The binder, an antibody Fv, covers a patch of helix and loop on a bacterial DUF7716 domain-containing protein. One helix and the loop after it present hydrophobic side chains among lysines, and a stretch near the N-terminus borders the site.

Target: MKHNQSIKINDLIDFLKAQKKELTYCVYGKGSSDQATLKTDCVIDEYSEITDDDEEIFPKYITQNNLEFWFTDELLEDVTFNALKQKMSATNEEILKAIKHYNEYDSFMKL

Starting binder: VH: QITLKESGPTLVKPTQTLTLTCTFSGFSLSTSVVFSSWIRQPPGKALEWLASIFPNGDTLYNPSLKSRLTVTKDTSKNQVVLTMTNMDPVDTATYYCARYYSPYGFYWGQGTLVTVSS VL: DIQMTQSPSSLSTSVGDRVTITCRASQDIEEYLAWYQQKPGKAPKLLIYDGDNLESGVASRFSGSGSGTDFTFTISSLQPEDVATYFCQQQFSPKLTFGQGTKLEIK

Predicted starting complex, target first:
Amino acid sequence: MKHNQSIKINDLIDFLKAQKKELTYCVYGKGSSDQATLKTDCVIDEYSEITDDDEEIFPKYITQNNLEFWFTDELLEDVTFNALKQKMSATNEEILKAIKHYNEYDSFMKL
Amino acid sequence: QITLKESGPTLVKPTQTLTLTCTFSGFSLSTSVVFSSWIRQPPGKALEWLASIFPNGDTLYNPSLKSRLTVTKDTSKNQVVLTMTNMDPVDTATYYCARYYSPYGFYWGQGTLVTVSS
Amino acid sequence: DIQMTQSPSSLSTSVGDRVTITCRASQDIEEYLAWYQQKPGKAPKLLIYDGDNLESGVASRFSGSGSGTDFTFTISSLQPEDVATYFCQQQFSPKLTFGQGTKLEIK
């Protein structure tokens, strides 16, 4: 997995389960993450930078392609492994639902 | 082809600390969920789960043994390490490491017999 | 924790007979139960996963059924090479639990 990479949400969740992380990242996409499915494309890129003037600067690829911030790698990891500790056979659909739940309610979904 | 191999001492004395290493090879980084478990089997007895460790480092322990167990991972070496303190002759068993593959189940190592005696 | 109760603890029967082994989970585990065969001195070998799915390379005389709390493992026609101990294992929770095992022998 690398920055500026477009991948399916399904493949992102497979990477999360395997903990193949080699870099820090955020996930970006078109429109709201609420509408994402396992087949939806997302883009992996860097965290935004905060300038000395407290301005948030998103990666160039993200701004050039009008992409929205969706998730941090830390949120995705915490939610994924919380779900797997509840149900080790949790499907990628169940994990996506848990990610969306956490993003909306700031709490872990019960599986 | 995935291979799991347990390594460590085959004989320990009572009160000593057992350290076992499970080394994984041949698996793809594209593999879905890869959490690891330690399971033991005393001669002629049932399987007993000891501990599990997730790729992110989170652990779960058998409550009856929790105070004696520590599991860690070394991702650079593809290893998971079990430490079990205060060994007793009743802990004599074959120790297995196993790795969960989503959605299929567990792939087991060959096991290593650990004998605890003076 | 999810307790697995397996029965019978031992079984002695004849070649060609139908063998049935049961497991009961202390709570709903959906279909997430595996069946293993273990021969002396060997690691467990996976036969059935997700309650009723036959593992690749496993003979078709082996089968599993059930969901929720009650699961059944069947050998349709016992063969001499099937002498082994059989275990169920729930695969719902990563706090793994196993049935006590069923030692299968030929009369």
């Amino acid at each position: 997995m690398k920055h500026n990479q477009s991948i399916k949400i399904n493949d992102l969740i497979d990477f999360l389960k395997a903990q193949k992380k080699e870099l820090t990242y955020c996930v970006y996409g078109k429109g709201s993450s609420d509408q994402a499915t396992l087949k939806t494309d997302c883009v992996i890129d860097e965290y935004s930078e905060i300038t000395d003037d407290d301005e948030e600067i998103f990666p160039k690829y993200i701004t050039q392609n009008n992409l929205e911030f969706w998730f941090t790698d830390e949120l995705l990891e915490d939610v994924t492994f919380n779900a797997l500790k509840q149900k080790m056979s949790a499907t990628n659909e169940e994990i996506l639902k848990a990610i969306k739940h956490y993003n909306e309610y700031d709490s872990f979904m019960k599986l | 082809q995935i291979t799991l191999k347990e390594s460590g001492p085959t004989l320990v004395k009572p009160t000593q600390t057992l350290t076992l290493t499970c080394t994984f090879s041949g698996f793809s980084l594209s593999t879905s969920v890869v959490f690891s478990s330690w399971i033991r089997q005393p001669p002629g007895k049932a399987l007993e789960w000891l501990a599990s460790i997730f790729p992110n480092g989170d652990t779960l322990y058998n409550p009856s043994l929790k105070s004696r167990l520590t599991v860690t991972k070394d991702t650079s070496k593809n290893q998971v390490v079990l430490t079990m303190t205060n060994m007793d002759p009743v802990d004599t068993a074959t120790y297995y490491c196993a790795r969960y593959y989503s959605p299929y189940g567990f792939y087991w190592g060959q096991g290593t017999l650990v004998t605890v005696s003076s | 924790d999810i307790q697995m109760t397996q029965s019978p603890s031992s079984l002695s029967t004849s070649v060609g007979d139908r063998v049935t082994i049961t497991c009961r989970a202390s709570q709903d585990i959906e279909e997430y139960l595996a069946w293993y065969q273990q021969k002396p001195g060997k690691a467990p070998k996976l036969l059935i996963y997700d309650g009723d799915n036959l593992e690749s390379g496993v003979a078709s005389r082996f089968s599993g059924s059930g969901s929720g709390t009650d699961f059944t493992f069947t050998i349709s026609s016992l063969q001499p090479e099937d002498v082994a101990t059989y275990f169920c294992q729930q695969q719902f929770s990563p706090k793994l639990t196993f049935g006590q095992g069923t030692k299968l022998e030929i009369k």

H: and L: mark heavy- and light-chain residues, numbered sequentially along each chain; target residues have no prefix. At the start, both chains surround Met88, while CDR-H2 lies against Phe81, Leu84 and Lys85. Each variant is compared with its parent, the best design so far. Every structure and effect here is predicted, and none comes from measurement.

## L:E55Q

L:Glu55, in CDR-L2, has no stable contact with the target. Replacing it with glutamine brings a predicted gain, and the variant becomes the parent. Glutamine makes no lasting contact either, though H:Leu60 now meets Lys85 and H:Leu29 leaves Lys20. The contacts offer no direct explanation.

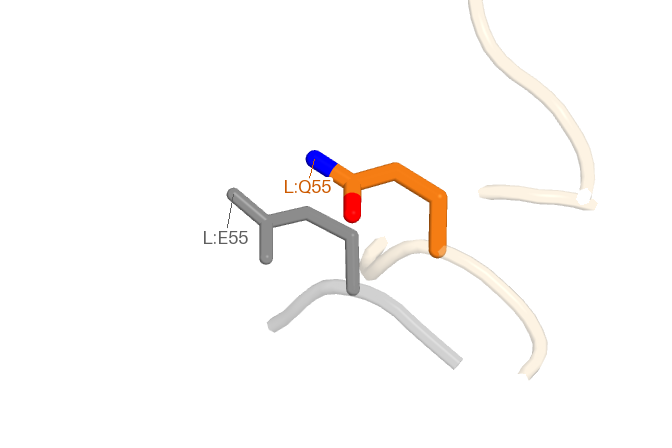
L:E55Q, with no target residue near enough to draw; close-ups show old side chains in gray, new ones in orange and target residues in blue. Each close-up shows one of several predicted models, with close polar atoms joined by dashes; the text goes by what most predictions agree on, which may be fewer bonds.

## H:V33Y/L:F92E

H:Val33 in CDR-H1 grazes Lys17, while L:Phe92 in CDR-L3 rests against Lys87 and shares a backbone hydrogen bond with Met88. The variant is predicted to bind far worse and is dropped. It cannot be placed reliably on the target. Added bulk or lost aromatic packing could be responsible.

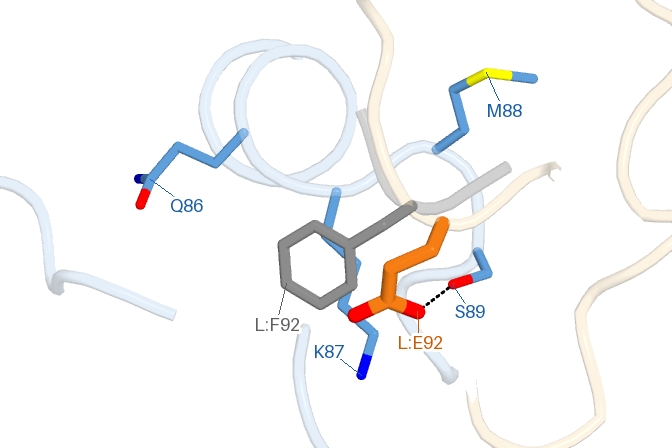
L:F92E beside Gln86, Lys87, Met88 and Ser89.

## H:F54L/L:N53K

H:Phe54 in CDR-H2 touches Phe81, Leu84 and Lys85; L:Asn53 in CDR-L2 has no regular partner. The pair is predicted to be tolerated, without gain, so the parent stays. Leucine keeps only Lys85, and the new lysine makes no stable contact, suggesting that the ring is dispensable.

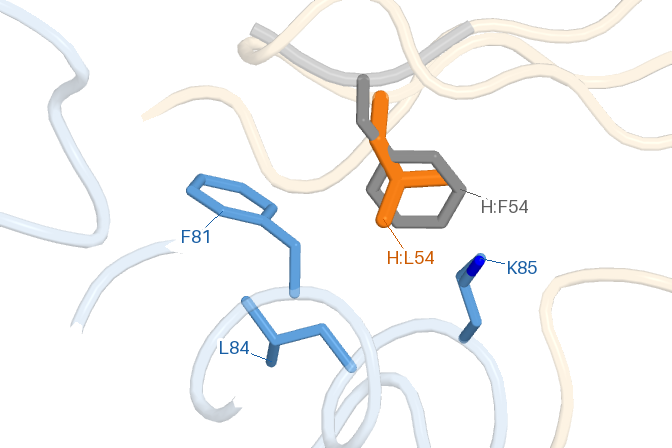
H:F54L with Phe81, Leu84 and Lys85.

## H:N56Y

H:Asn56 in CDR-H2 lies against Gln19 and Phe81. Tyrosine here is computed to be unfavorable and is not kept. It retains both partners and adds Lys21, while H:Val33 reaches Leu84. The ring may fit less comfortably than the small amide despite touching more.

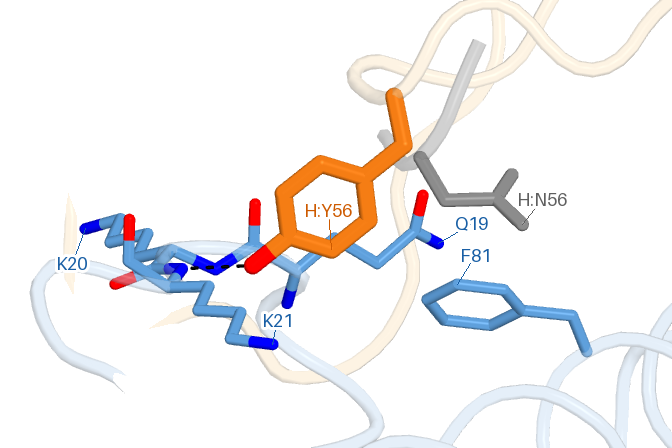
H:N56Y among Gln19, Lys20, Lys21 and Phe81.

## H:P55V

Neighboring H:Pro55 also contacts Gln19 and Phe81. With valine, the design is more likely to bind, by the model, and becomes the parent. The partners are unchanged, so the benefit may come from a freer backbone or a better hydrophobic fit.

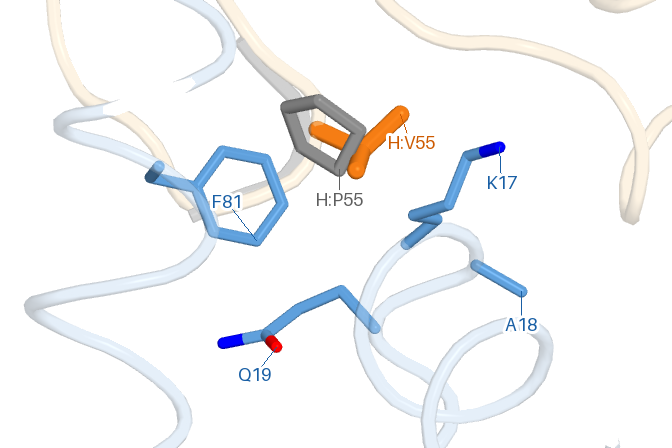
H:P55V near Lys17, Ala18, Gln19 and Phe81.

## H:F106Q

H:Phe106 in CDR-H3 sits against Met88. Glutamine leaves predicted binding about the same, and the parent stands. The new side chain only brushes Met88, but L:Leu96 gains contact with that methionine and may compensate.

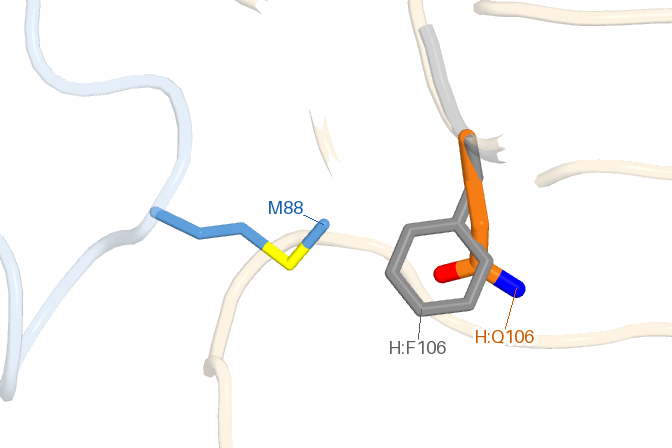
H:F106Q next to Met88.

## H:S30D/H:F54M

H:Ser30 in CDR-H1 has no persistent target contact, while H:Phe54 spans Phe81, Leu84 and Lys85. Together the replacements are predicted to be advantageous, and both are carried forward. Aspartate finds no partner; methionine keeps Leu84 and Lys85. A flexible side chain may suit the helix, or negative charge the lysine-rich site, but the contributions cannot be separated.

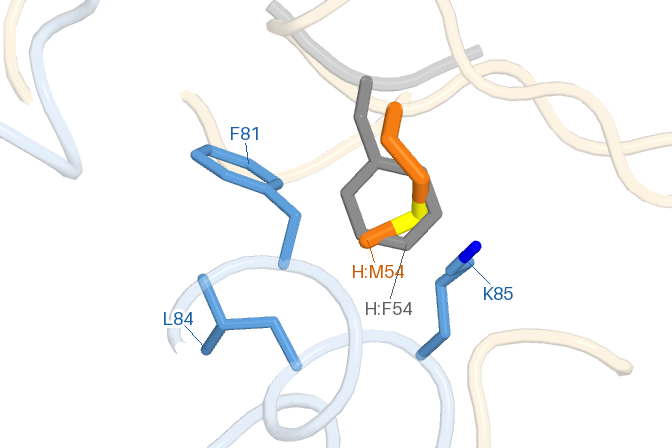
H:F54M against Phe81, Leu84 and Lys85.

## H:T31V/L:Q91Y

H:Thr31 in CDR-H1 touches Ala18, and L:Gln91 in CDR-L3 touches Met88. The result is a large predicted loss, and neither replacement is kept. Tyrosine still meets Met88, but valine loses Ala18 and H:Val34 parts from Leu84. Crowding near Met88 and a displaced CDR-H1 are both plausible causes.

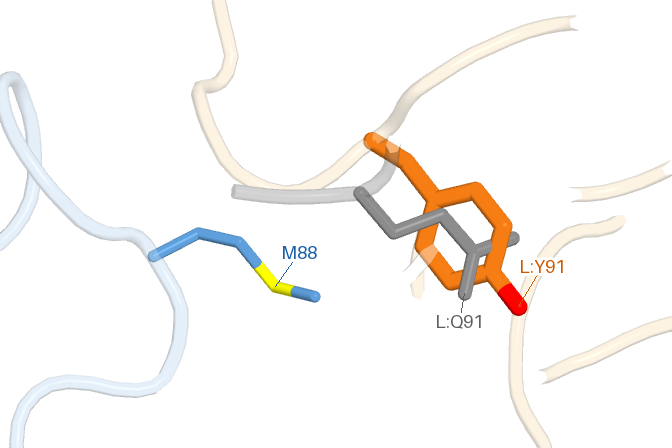
L:Q91Y beside Met88.

## H:M54I

H:Met54 rests on Leu84 and Lys85. The isoleucine variant is predicted to bind worse, so methionine stays. Isoleucine touches Phe81 and Lys85, and both this position and H:Val34 lose Leu84. Branching close to the backbone may hinder the fit against the helix.

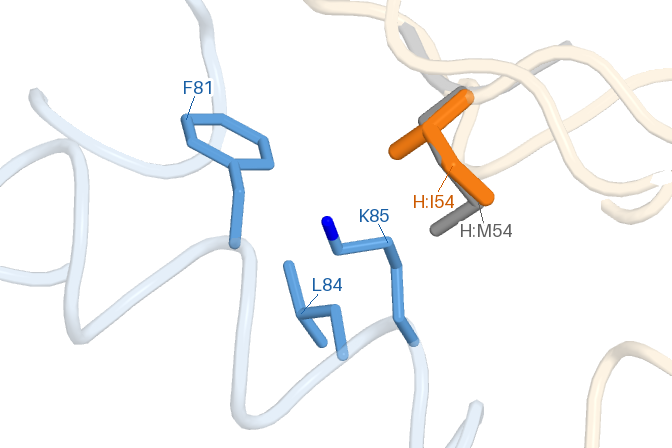
H:M54I with Phe81, Leu84 and Lys85.

## H:V34M

H:Val34 in CDR-H1 contacts Leu84. Methionine is predicted to be damaging here and is set aside. It trades Leu84 for Met88, which H:Phe106 also touches again. More packing around Met88 apparently does not replace the short valine's fit at Leu84.

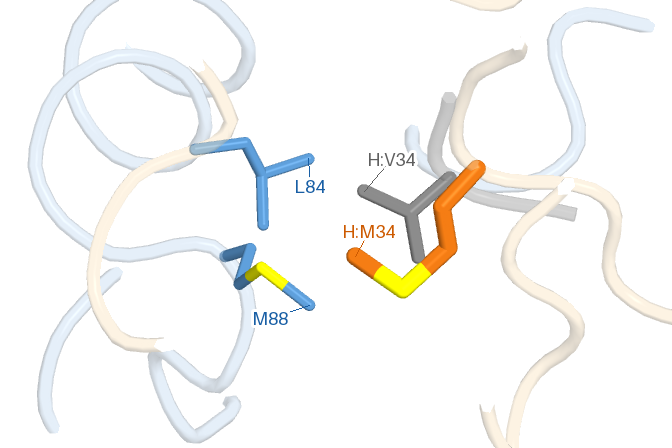
H:V34M near Leu84 and Met88.

## H:Y100R

H:Tyr100 in CDR-H3 lies against Met88. Arginine makes the design far less likely to bind, by the model, and the parent is retained. No dependable bound arrangement emerges. A charged side chain is probably a poor substitute for a ring beside the nonpolar methionine.

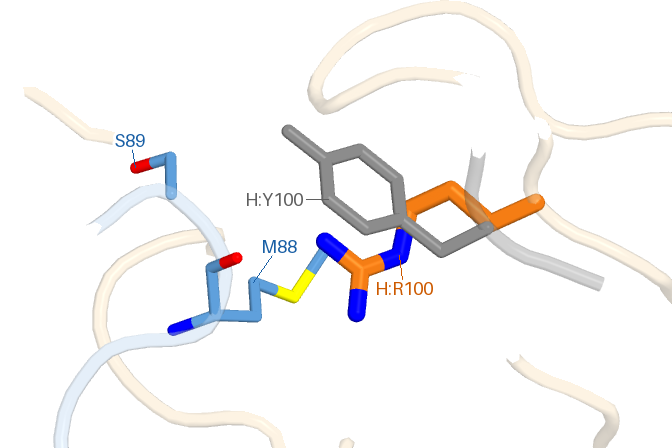
H:Y100R with Met88 and Ser89, the variant overlaid on the parent's pose.

## H:N56R

H:Asn56 still contacts Gln19 and Phe81. Arginine gives a predicted loss and is discarded, although it keeps both partners and forms a salt bridge with Asp78. As with tyrosine, size may be the difficulty, and the bridge may not repay the cost of ordering a long side chain.

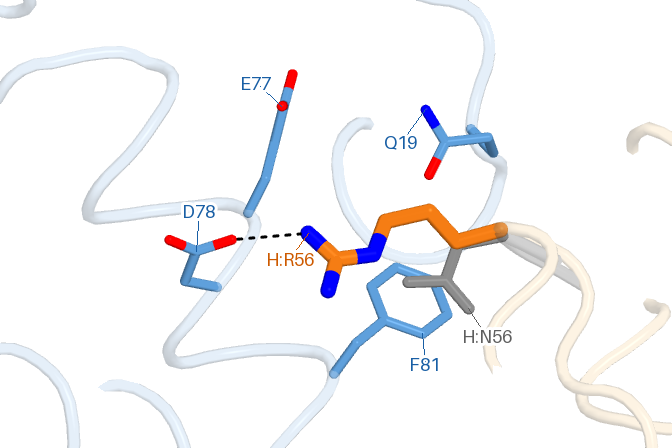
H:N56R among Gln19, Glu77, Asp78 and Phe81.

## H:Y100F/L:P94S

H:Tyr100 touches Met88, and L:Pro94 in CDR-L3 touches Lys85 and Met88. The pair is computed to be strongly unfavorable and goes no further. Phenylalanine keeps Met88, joined by H:Phe106. Serine lies against Lys85 and hydrogen-bonds to the backbones of Leu84, Lys85 and Met88, while its own backbone bonds to that of Gln86. However, H:Asn56 loses Gln19, and the H:Asp58 salt bridge to Lys85 breaks. Removing either the hydroxyl or proline's rigidity may shift the interface.

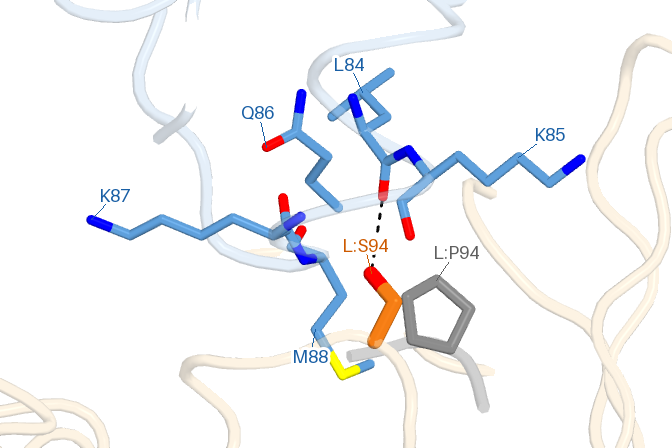
L:P94S alongside the stretch from Leu84 to Met88.

## H:F35Y

H:Phe35 in CDR-H1 contacts Met88. Adding a hydroxyl causes a large predicted loss, so phenylalanine remains. Tyrosine still touches Met88, and new hydrogen bonds join L:Tyr32 to Ser89 and L:Ser93 to the Lys85 backbone. Meanwhile H:Val34 loses Leu84 and L:Tyr32 loses Lys87. The pocket around Met88 may lack room for a polar group at this spot.

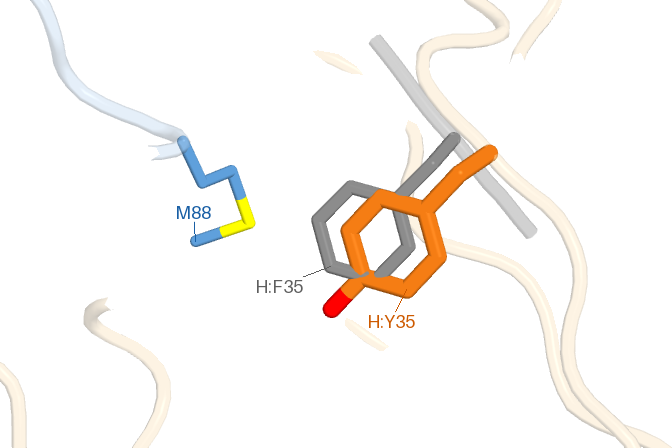
H:F35Y next to Met88.

## H:T31V

H:Thr31, which touches Ala18, is now replaced alone. Valine is computed to be unfavorable and is not adopted. The Ala18 contact again disappears, as does that between H:Val34 and Leu84. Since the two side chains are similar in shape, threonine's hydroxyl may help position the loop. The larger loss with L:Q91Y included suggests that tyrosine adds its own cost.

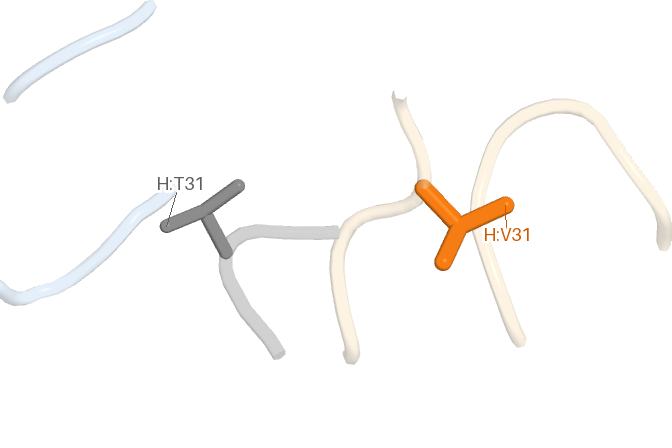
H:T31V, with the parent overlaid on the variant's pose and no target residue near enough to draw.

## H:N56W/H:D58Q

In CDR-H2, H:Asn56 meets Gln19 and Phe81, while H:Asp58 lies against Lys85 and forms a salt bridge with it. This variant is predicted to bind far worse and is rejected. Its placement on the target is uncertain. Tryptophan's bulk, the missing negative charge or both could account for that.

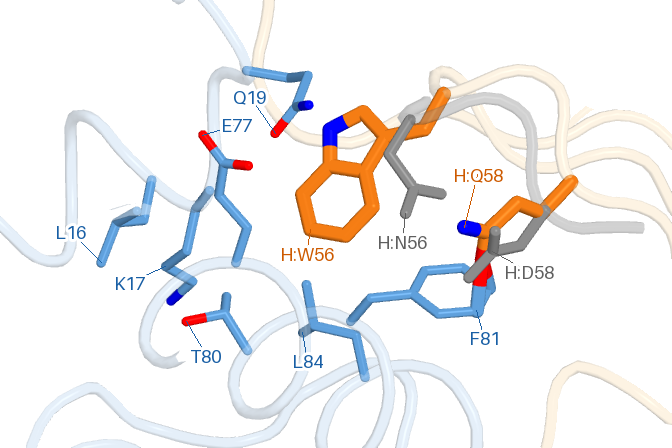
H:N56W/H:D58Q with nearby target residues including Gln19, Glu77, Phe81 and Leu84.

## L:Y32R

L:Tyr32 in CDR-L1 covers Lys87 and Ser89. Arginine is predicted to be severely damaging, and tyrosine stays. The new side chain hydrogen-bonds to Ser89 but loses the packing, and its positive charge is probably unwelcome near Lys87.

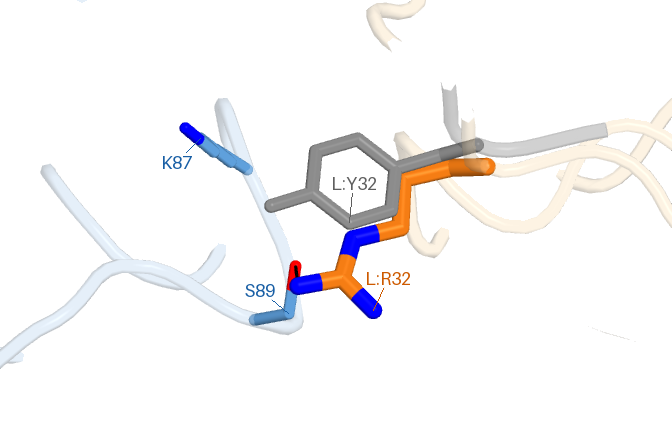
L:Y32R beside Lys87 and Ser89.

## What the predictions favor

The best design carries H:S30D/H:F54M/H:P55V/L:E55Q. It is predicted to bind far better than the start, with a confidently modelled interface.

Final binder: VH: QITLKESGPTLVKPTQTLTLTCTFSGFSLDTSVVFSSWIRQPPGKALEWLASIMVNGDTLYNPSLKSRLTVTKDTSKNQVVLTMTNMDPVDTATYYCARYYSPYGFYWGQGTLVTVSS VL: DIQMTQSPSSLSTSVGDRVTITCRASQDIEEYLAWYQQKPGKAPKLLIYDGDNLQSGVASRFSGSGSGTDFTFTISSLQPEDVATYFCQQQFSPKLTFGQGTKLEIK

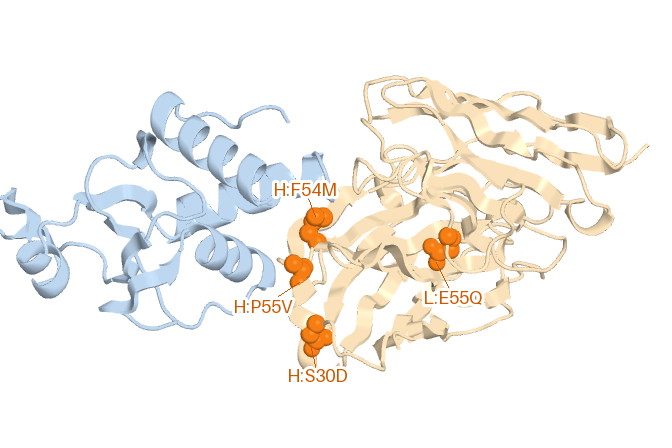
The final complex, with the target pale blue, the binder pale orange and side chains that differ from the start as orange spheres.

The predictions favor a largely nonpolar pocket around Met88, built from H:Phe35, H:Tyr100, L:Gln91 and L:Pro94, with a backbone hydrogen bond from L:Phe92. The flanking lysines have acidic partners: H:Asp58 for Lys85 and L:Glu30 for Lys87, which also meets the rings of L:Tyr32 and L:Phe92.

Along the helix, the preferred set is short H:Val34 and flexible H:Met54 at Leu84, with hydrophobic H:Val55 and small, polar H:Asn56 at Phe81 and Gln19. Near Ala18, H:Thr31 is favored over valine.

The model argues against arginine in place of H:Tyr100 or L:Tyr32, a hydroxyl on H:Phe35, and larger side chains at H:Val34 or H:Asn56. Extra hydrogen bonds or salt bridges are no guarantee of a predicted gain, and every variant seen to pull H:Val34 off Leu84 is predicted to bind worse.